Client: Which surface of the target does the binder cover? The target is a GYD domain-containing protein from an Anaerolineae bacterium, possibly just one domain of it, and the binder is a nanobody.

Target sequence: MLFHVTMTHSVSDCPAYDRQKMLDFIAGADTLPALAADLKVKVHMFVWAAPEHAAYALLEADSLMAVGRYVNAIPLRQDVKVTPVQPVTETIEMVKAMAARR

Starting nanobody: QVQLVESGGGLVQAGGSLRLSCVVSGSISASYIMGWYRQAPGKQRELVAAINSVDVTRYVDSVKGRFTISKDNAKKTVYLQMNSLKPEDTADYFCNLKNMFITGTPVWGQGTQVTVSS

Predicted starting complex, target first:
């Protein structure tokens, strides 16, 4: 199941403004691949809009619990919005299947 | 396409030193983790050392103080300096590349054999 994740942080917490904060963030983040594997979380997209203090991710996971544990391990204090999503291709295939039944 | 080529393995007496090299061809993300893994006969492949794009390093406890991972960005090369080698360090050593954030198939080299004789 896919989840779109929006993450926002304060200016004072932003690692883009402080080299040491960036190093600390990267030091904490290099454990994320092992955690993702343990949680069966696949990270398809992870992008950062640093001027807006926001990051966006597309996660594949079996549950909201797995998404929450992965996101909570990101070493930055953040407000998080999680939205379940589906590929547009699934909607297209559903429409094609409905048309074929007619 | 990213490719990894290891070199520097060989036969060495216990207490000796070797330096492994891993040359990266192709483009790599600034969010990469480069690692050295090893696999002894009959055992699972295990992490030895890793280094990220901002020079944060990690080591398995059994090699701390003896092995040093480093990189040369201009040469696109990652090194493993292995000092005070023990027979227990005998294994195939593999270079690995993965993204810190994006899940994908890890890139592996073909491996280089290290044999430590007593």
């Amino acid at each position: 199941m896919l989840f779109h994740v929006t993450m926002t942080h304060s200016v004072s917490d932003c690692p883009a403004y402080d080299r040491q904060k960036m190093l600390d963030f990267i030091a904490g983040a290099d454990t994320l691949p092992a955690l993702a594997a343990d949680l069966k979380v696949k990270v398809h997209m992870f992008v950062w809009a640093a001027p807006e203090h926001a990051a966006y991710a597309l996660l594949e996971a079996d549950s909201l619990m797995a998404v929450g544990r992965y996101v909570n391990a990101i070493p930055l204090r953040q407000d998080v919005k999680v939205t379940p999503v589906q590929p547009v291709t699934e909607t297209i295939e559903m429409v094609k299947a409905m048309a074929a039944r007619r | 396409q990213v490719q990894l080529v290891e070199s520097g393995g060989g036969l060495v007496q216990a207490g000796g030193s070797l330096r492994l090299s891993c040359v990266v061809s192709g483009s790599i993300s600034a969010s990469y983790i480069m690692g050295w893994y090893r696999q002894a006969p009959g055992k699972q492949r295990e992490l030895v050392a890793a280094i990220n794009s901002v020079d944060v390093t990690r080591y398995v406890d059994s090699v701390k103080g003896r092995f040093t991972i480093s990189k040369d960005n201009a040469k696109k090369t990652v090194y493993l300096q292995m000092n005070s080698l023990k027979p227990e360090d005998t294994a195939d050593y593999f270079c690995n590349l993965k993204n810190m954030f994006i899940t994908g198939t890890p890139v592996w080299g073909q491996g280089t054999q290290v044999t430590v004789s007593s």

Consultant: It covers a helical stretch of the target from L23 to A36 and the neighbouring strand from K42 to F46. The surface is largely hydrophobic, with an acidic residue at D30. Numbering runs sequentially along each chain, without an antibody scheme. Every structure and outcome here is computed, and none rests on a binding measurement.

Client: The starting nanobody is our template, then, until a candidate beats it. What does F101Y in CDR3 do?

Consultant: Predicted binding is much weaker. The binder's F101 rests against target F25, A29, L32 and F46, and with tyrosine the model cannot place the nanobody reliably. Tyrosine adds only a hydroxyl, which may lack room or a polar partner among those greasy side chains.

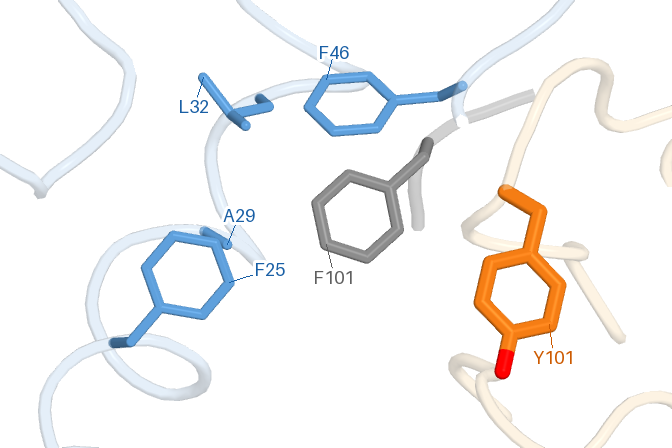
F101Y is overlaid on the template's pose near target F25, A29, L32 and F46, with the old side chain gray, the new one orange and target residues blue. Each close-up shows one of several predicted models, with close polar atoms joined by dashes; the discussion ignores those that don't recur across predictions.

Client: How about M100V/F101D, both in CDR3?

Consultant: The pair greatly reduces predicted binding, and no dependable pose emerges. In the template, M100 lies against target I26, A29 and D30. Valine has less reach, while aspartate would put a charge where the F101 ring meets hydrophobic residues. Either could hurt, and this candidate cannot separate them.

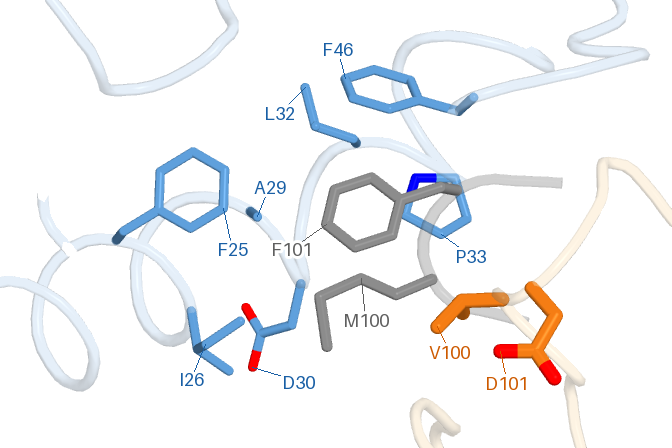
M100V/F101D is overlaid on the template's pose near target F25, I26, A29, D30, L32 and F46.

Client: What happens with V56A in CDR2?

Consultant: Predicted binding is essentially unchanged. Alanine touches target A27 just as valine does, so the extra methyl groups of valine seem to contribute little. The template keeps V56.

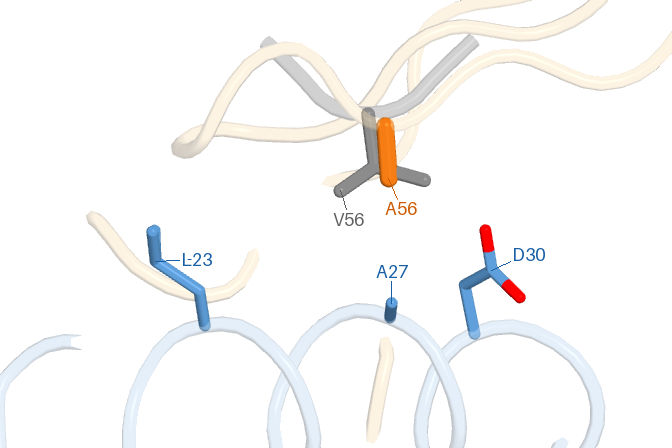
V56A is shown with target L23, A27 and D30.

Client: And R58L/F101I, spanning CDR2 and CDR3?

Consultant: Here predicted binding is weaker, with the nanobody's placement left uncertain. The binder's R58 forms a salt bridge with target D30, which leucine cannot make. Isoleucine keeps position 101 hydrophobic but replaces a flat ring with a shorter, branched shape. Both are plausible costs, and their shares are unknown.

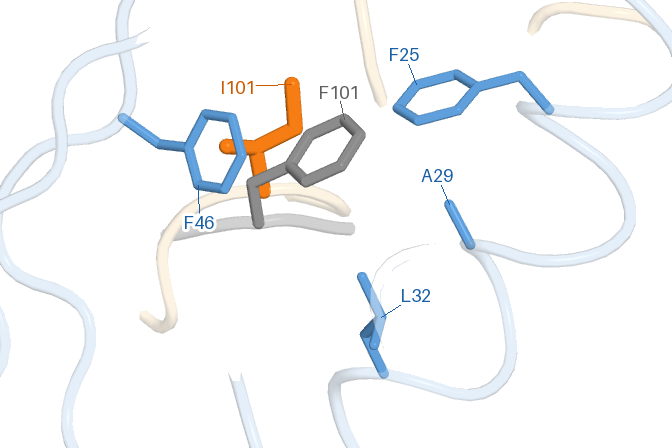
The F101I substitution is overlaid on the template's pose beside target F25, A29, L32 and F46.

Client: Take R58W/T103D, in the same loops.

Consultant: Predicted binding is sharply reduced, and the model finds no convincing pose. Tryptophan cannot supply the salt bridge to target D30. The binder's T103 normally sits against target K42 and V43, with backbone-to-backbone hydrogen bonding to V43 and a further bond to that residue's backbone. Aspartate may suit this spot poorly despite the nearby lysine, but neither substitution can be blamed alone.

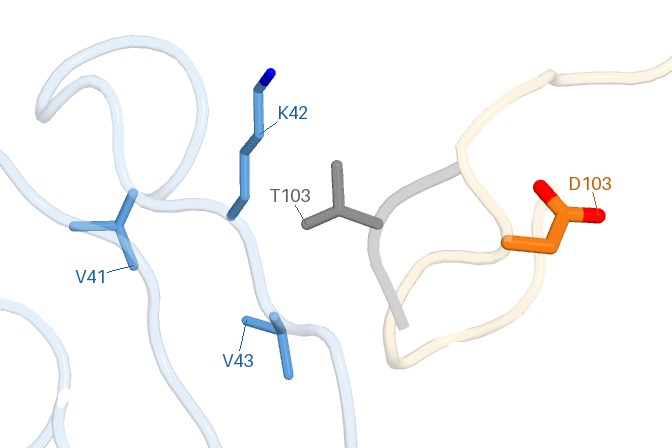
The T103D substitution is overlaid on the template's pose beside target V41, K42 and V43.

Client: What does N99R in CDR3 give?

Consultant: Far weaker predicted binding. The binder's N99 only grazes target P33, yet with arginine the complex has no well-defined arrangement. The contacts do not explain so large an effect. Perhaps asparagine helps shape the loop that presents the binder's M100 through T103.

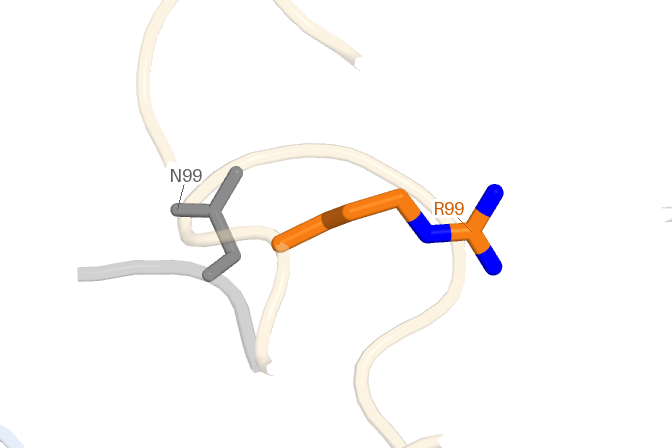
N99R is overlaid on the template's pose, with no target residue close enough to draw.

Client: Next door, what about K98E?

Consultant: Predicted binding is reduced. The binder's K98 just brushes target P33, and the glutamate version cannot be placed with confidence. So light a contact explains little. Reversing the charge might be unwelcome near a helix bearing target D30, or might unsettle CDR3.

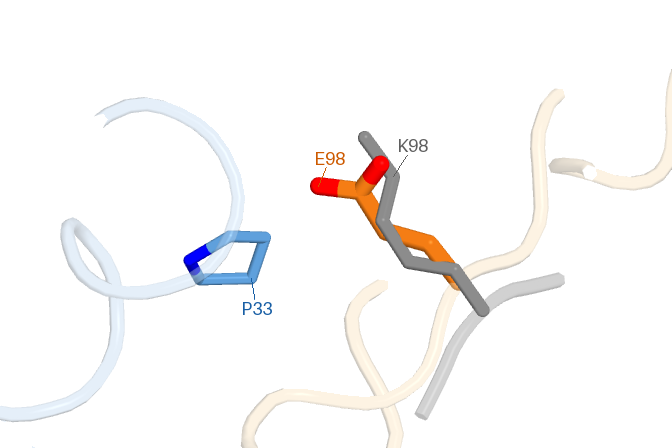
K98E is shown with target P33.

Client: How does I33R in CDR1 fare?

Consultant: It makes predicted binding weaker. The binder's I33 nestles against target D30 and P33, whereas arginine yields no trustworthy pose. A positive charge near D30 sounds attractive, but a long, flexible side chain may not fit where compact isoleucine does.

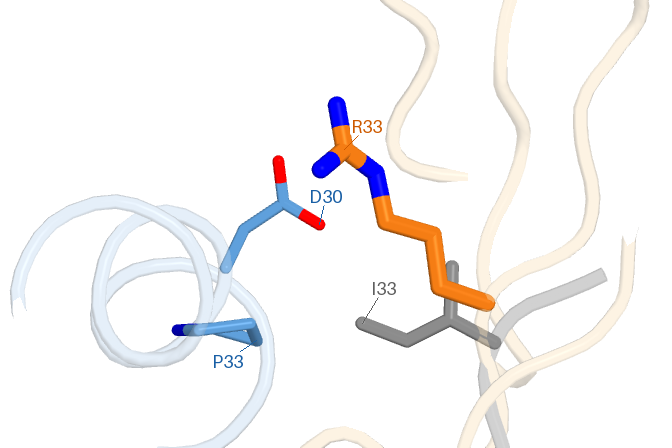
I33R is shown with target D30 and P33.

Client: Back in CDR2, what does V56Q do?

Consultant: Predicted binding is stronger. Glutamine retains valine's contact with target A27 and adds hydrogen bonds to the backbone of target L23 and A27. Its length and amide group let it reach polar atoms that neither valine nor alanine can bond with through a side chain, which probably explains the gain. This candidate becomes the template.

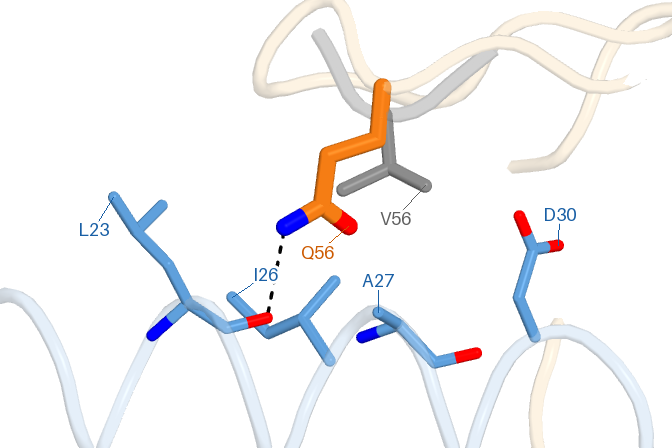
V56Q is shown with target L23, I26, A27 and D30.

Client: And Y32D in CDR1?

Consultant: With that substitution, predicted binding is improved. Neither tyrosine nor aspartate at binder position 32 makes a lasting contact with the target, so the contacts offer no explanation. An indirect effect on loop shape or overall charge is possible. The template now carries Y32D/V56Q.

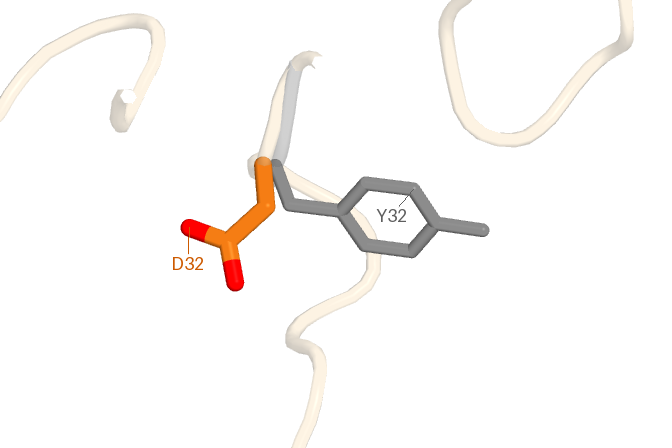
Y32D is shown, with no target residue near enough to draw.

Client: What comes of T103S in CDR3?

Consultant: Predicted binding stays about the same. Serine preserves the packing against target K42 and V43 and the same hydrogen bonding to the V43 backbone. It shares threonine's hydroxyl, suggesting that the methyl group is dispensable. T103 stays in the template.

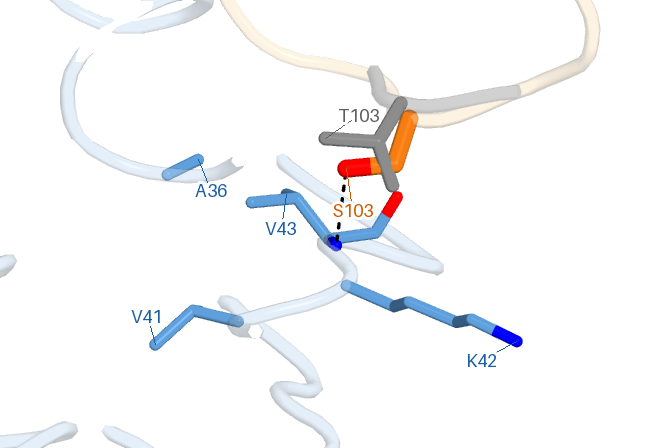
T103S is shown with target A36, V41, K42 and V43.

Client: Consider I33M/N52Y, in CDR1 and CDR2.

Consultant: Together they leave predicted binding much weaker, without a reliable pose. In the current template, the binder's I33 and N52 both lean on target D30, and N52 also hydrogen-bonds to it. A longer methionine and a bulky tyrosine could crowd that spot and disrupt the bond, though the individual effects are unresolved.

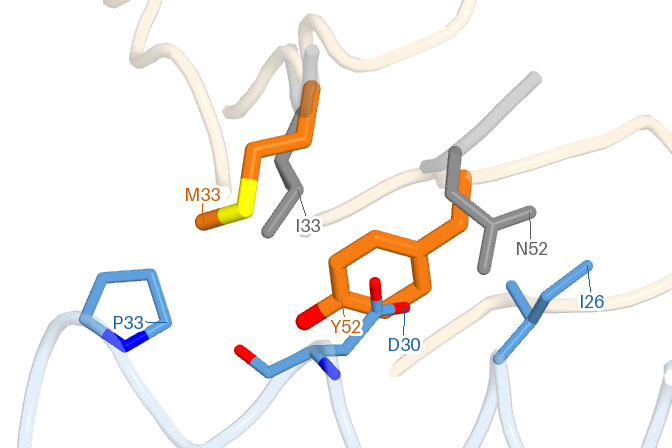
I33M/N52Y is overlaid on the template's pose near target I26, D30 and P33.

Client: What about N99L in CDR3?

Consultant: Predicted binding is heavily reduced. As with arginine, the model loses track of where the nanobody sits, although N99 has only a glancing contact with target P33. Leucine is close to asparagine in size, so bulk alone seems an unlikely cause. The polar amide may support the loop itself, but the contacts cannot establish that.

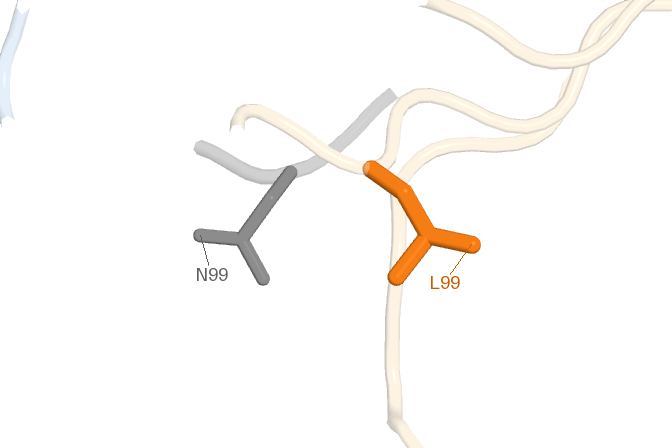
N99L is overlaid on the template's pose, with no target residue within drawing range.

Client: Further along that loop, how is I102M?

Consultant: Much weaker in predicted binding. The binder's I102 presses against M45 and F46 on the target's strand, and methionine gives no settled pose. Both side chains are hydrophobic, so shape probably matters. Isoleucine branches next to the backbone and favors an extended chain, while methionine is slender and flexible.

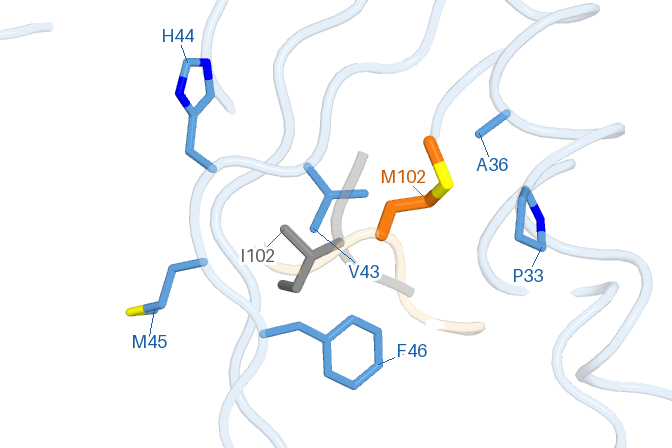
I102M is shown with target P33, A36, V43, H44, M45 and F46.

Client: And T103I?

Consultant: Predicted binding is far weaker. Isoleucine still touches target K42 and V43, keeps the backbone-to-backbone bonding, and even reaches target P33 and A36. What disappears is the additional hydrogen bond to the V43 backbone. Since serine retains that bond and is tolerated, the hydroxyl looks more valuable than extra packing, though added bulk may also interfere.

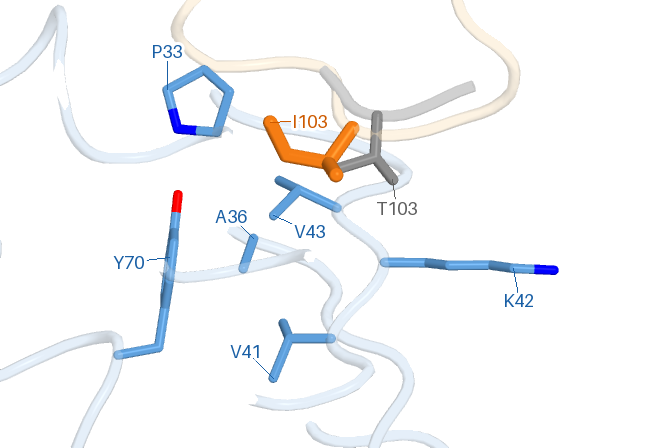
T103I is shown with target P33, A36, V41, K42, V43 and Y70.

Client: What is the result for F101V?

Consultant: A large reduction in predicted binding, with no credible placement of the nanobody. Valine is probably too short to span target F25, A29, L32 and F46 as phenylalanine does. Taken with the tyrosine result, this suggests a patch that is particular about both size and polarity.

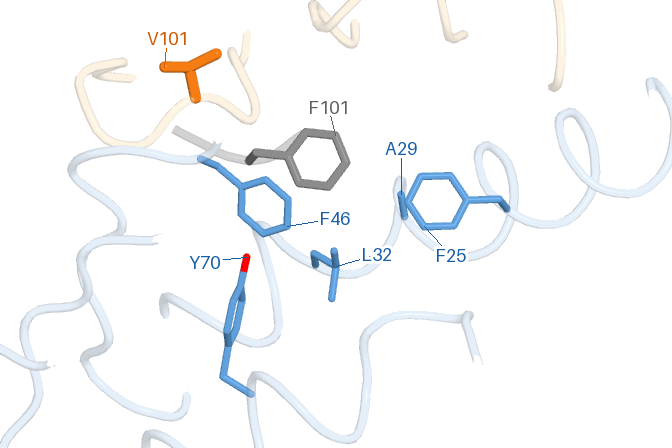
F101V is overlaid on the template's pose near target F25, A29, L32, F46 and Y70.

Client: How does M34V/P106D, in CDR1 and CDR3, turn out?

Consultant: Predicted binding is stronger. Neither binder position touches the target consistently, before or after, so the contacts leave the gain unexplained. The substitutions might alter how the loops are supported, but neither can take the credit alone. Both join Y32D/V56Q in the template.

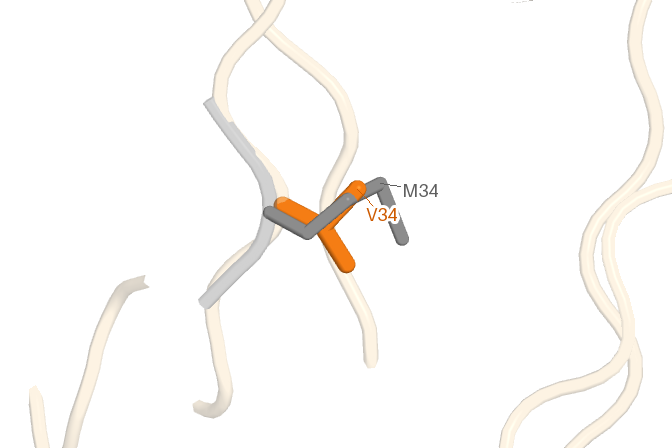
The M34V substitution is shown, with no target residue close enough to draw.

Client: What about N52T in CDR2?

Consultant: This time predicted binding is reduced. Asparagine hydrogen-bonds to target D30, while threonine gives up that bond and rests against target I26. Elsewhere, the binder's Q56 loses its bond to the backbone of target L23, and R58 loses its bond to the backbone of target D30. N52 therefore seems to help align the polar contacts across CDR2.

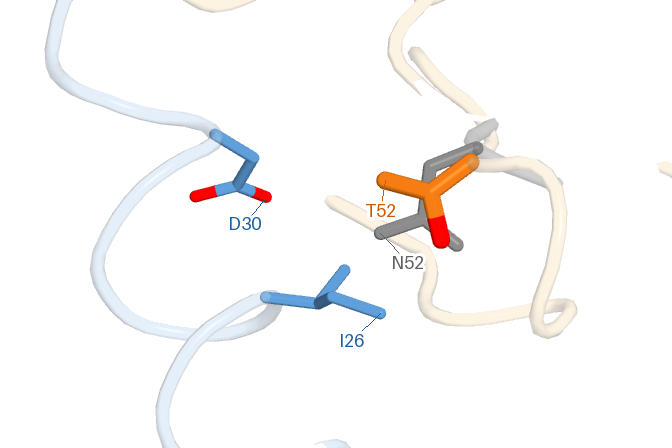
N52T is shown with target I26 and D30.

Client: And R58S/F101D, across CDR2 and CDR3?

Consultant: Predicted binding is drastically weaker, and the pose is undetermined. The template's R58 holds target D30 through a salt bridge and a hydrogen bond to its backbone. Serine has neither the charge nor the reach of arginine, and aspartate at binder position 101 again faces a hydrophobic patch. Both probably hurt, but this pair does not isolate either.

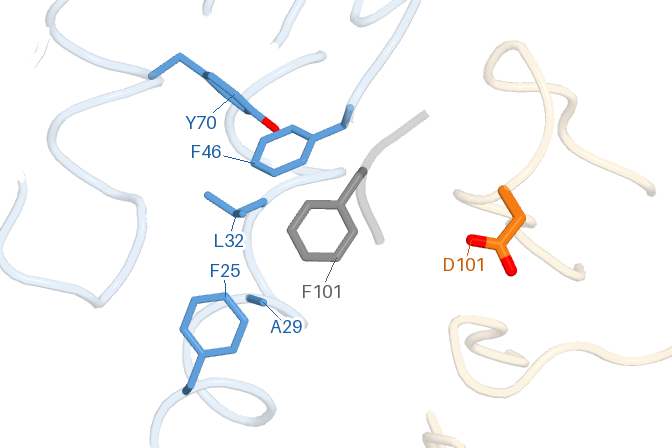
The F101D substitution is overlaid on the template's pose beside target F25, A29, L32, F46 and Y70.

Client: Which design is best overall?

Consultant: The template carrying Y32D/M34V/V56Q/P106D. Its predicted binding is much stronger than that of the starting nanobody, although the modelled interface is only moderately confident.

Final nanobody: QVQLVESGGGLVQAGGSLRLSCVVSGSISASDIVGWYRQAPGKQRELVAAINSVDQTRYVDSVKGRFTISKDNAKKTVYLQMNSLKPEDTADYFCNLKNMFITGTDVWGQGTQVTVSS

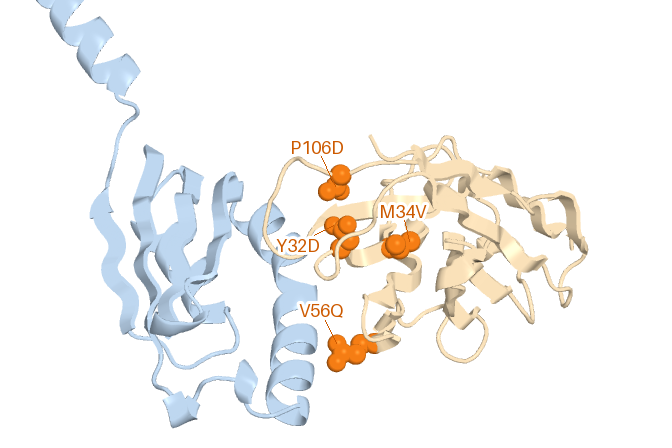
The whole final complex shows the target in pale blue and the binder in pale orange, with side chains that differ from the start as orange spheres.

Client: So what does this target want from a binder?

Consultant: In CDR3, the predictions favor a closely fitted hydrophobic stretch: phenylalanine at binder position 101 against target F25, A29, L32 and F46, and isoleucine at 102 against target M45 and F46. The binder's M100 adds packing on target I26 and A29, though it is never varied alone. Position 103 needs a small hydroxyl side chain, threonine or serine, beside the backbone of target V43.

Along the helix, they favor polar partners from CDR2, with N52 bonding to target D30 and Q56 reaching the backbone of target L23 and A27. The binder's R58 supplies a salt bridge to D30, but its value is inferred only from paired substitutions. Binder I33 packs on target D30, and binder V54 on target L23 and I26. The predictions also favor keeping the binder's K98 and N99 and including Y32D and the M34V/P106D pair, for reasons the contacts do not reveal.

They argue against shrinking F101 or making it polar, swapping I102 for flexible methionine, putting arginine at binder position 33, and trading the hydrogen bonds at binder positions 52 and 103 for extra packing.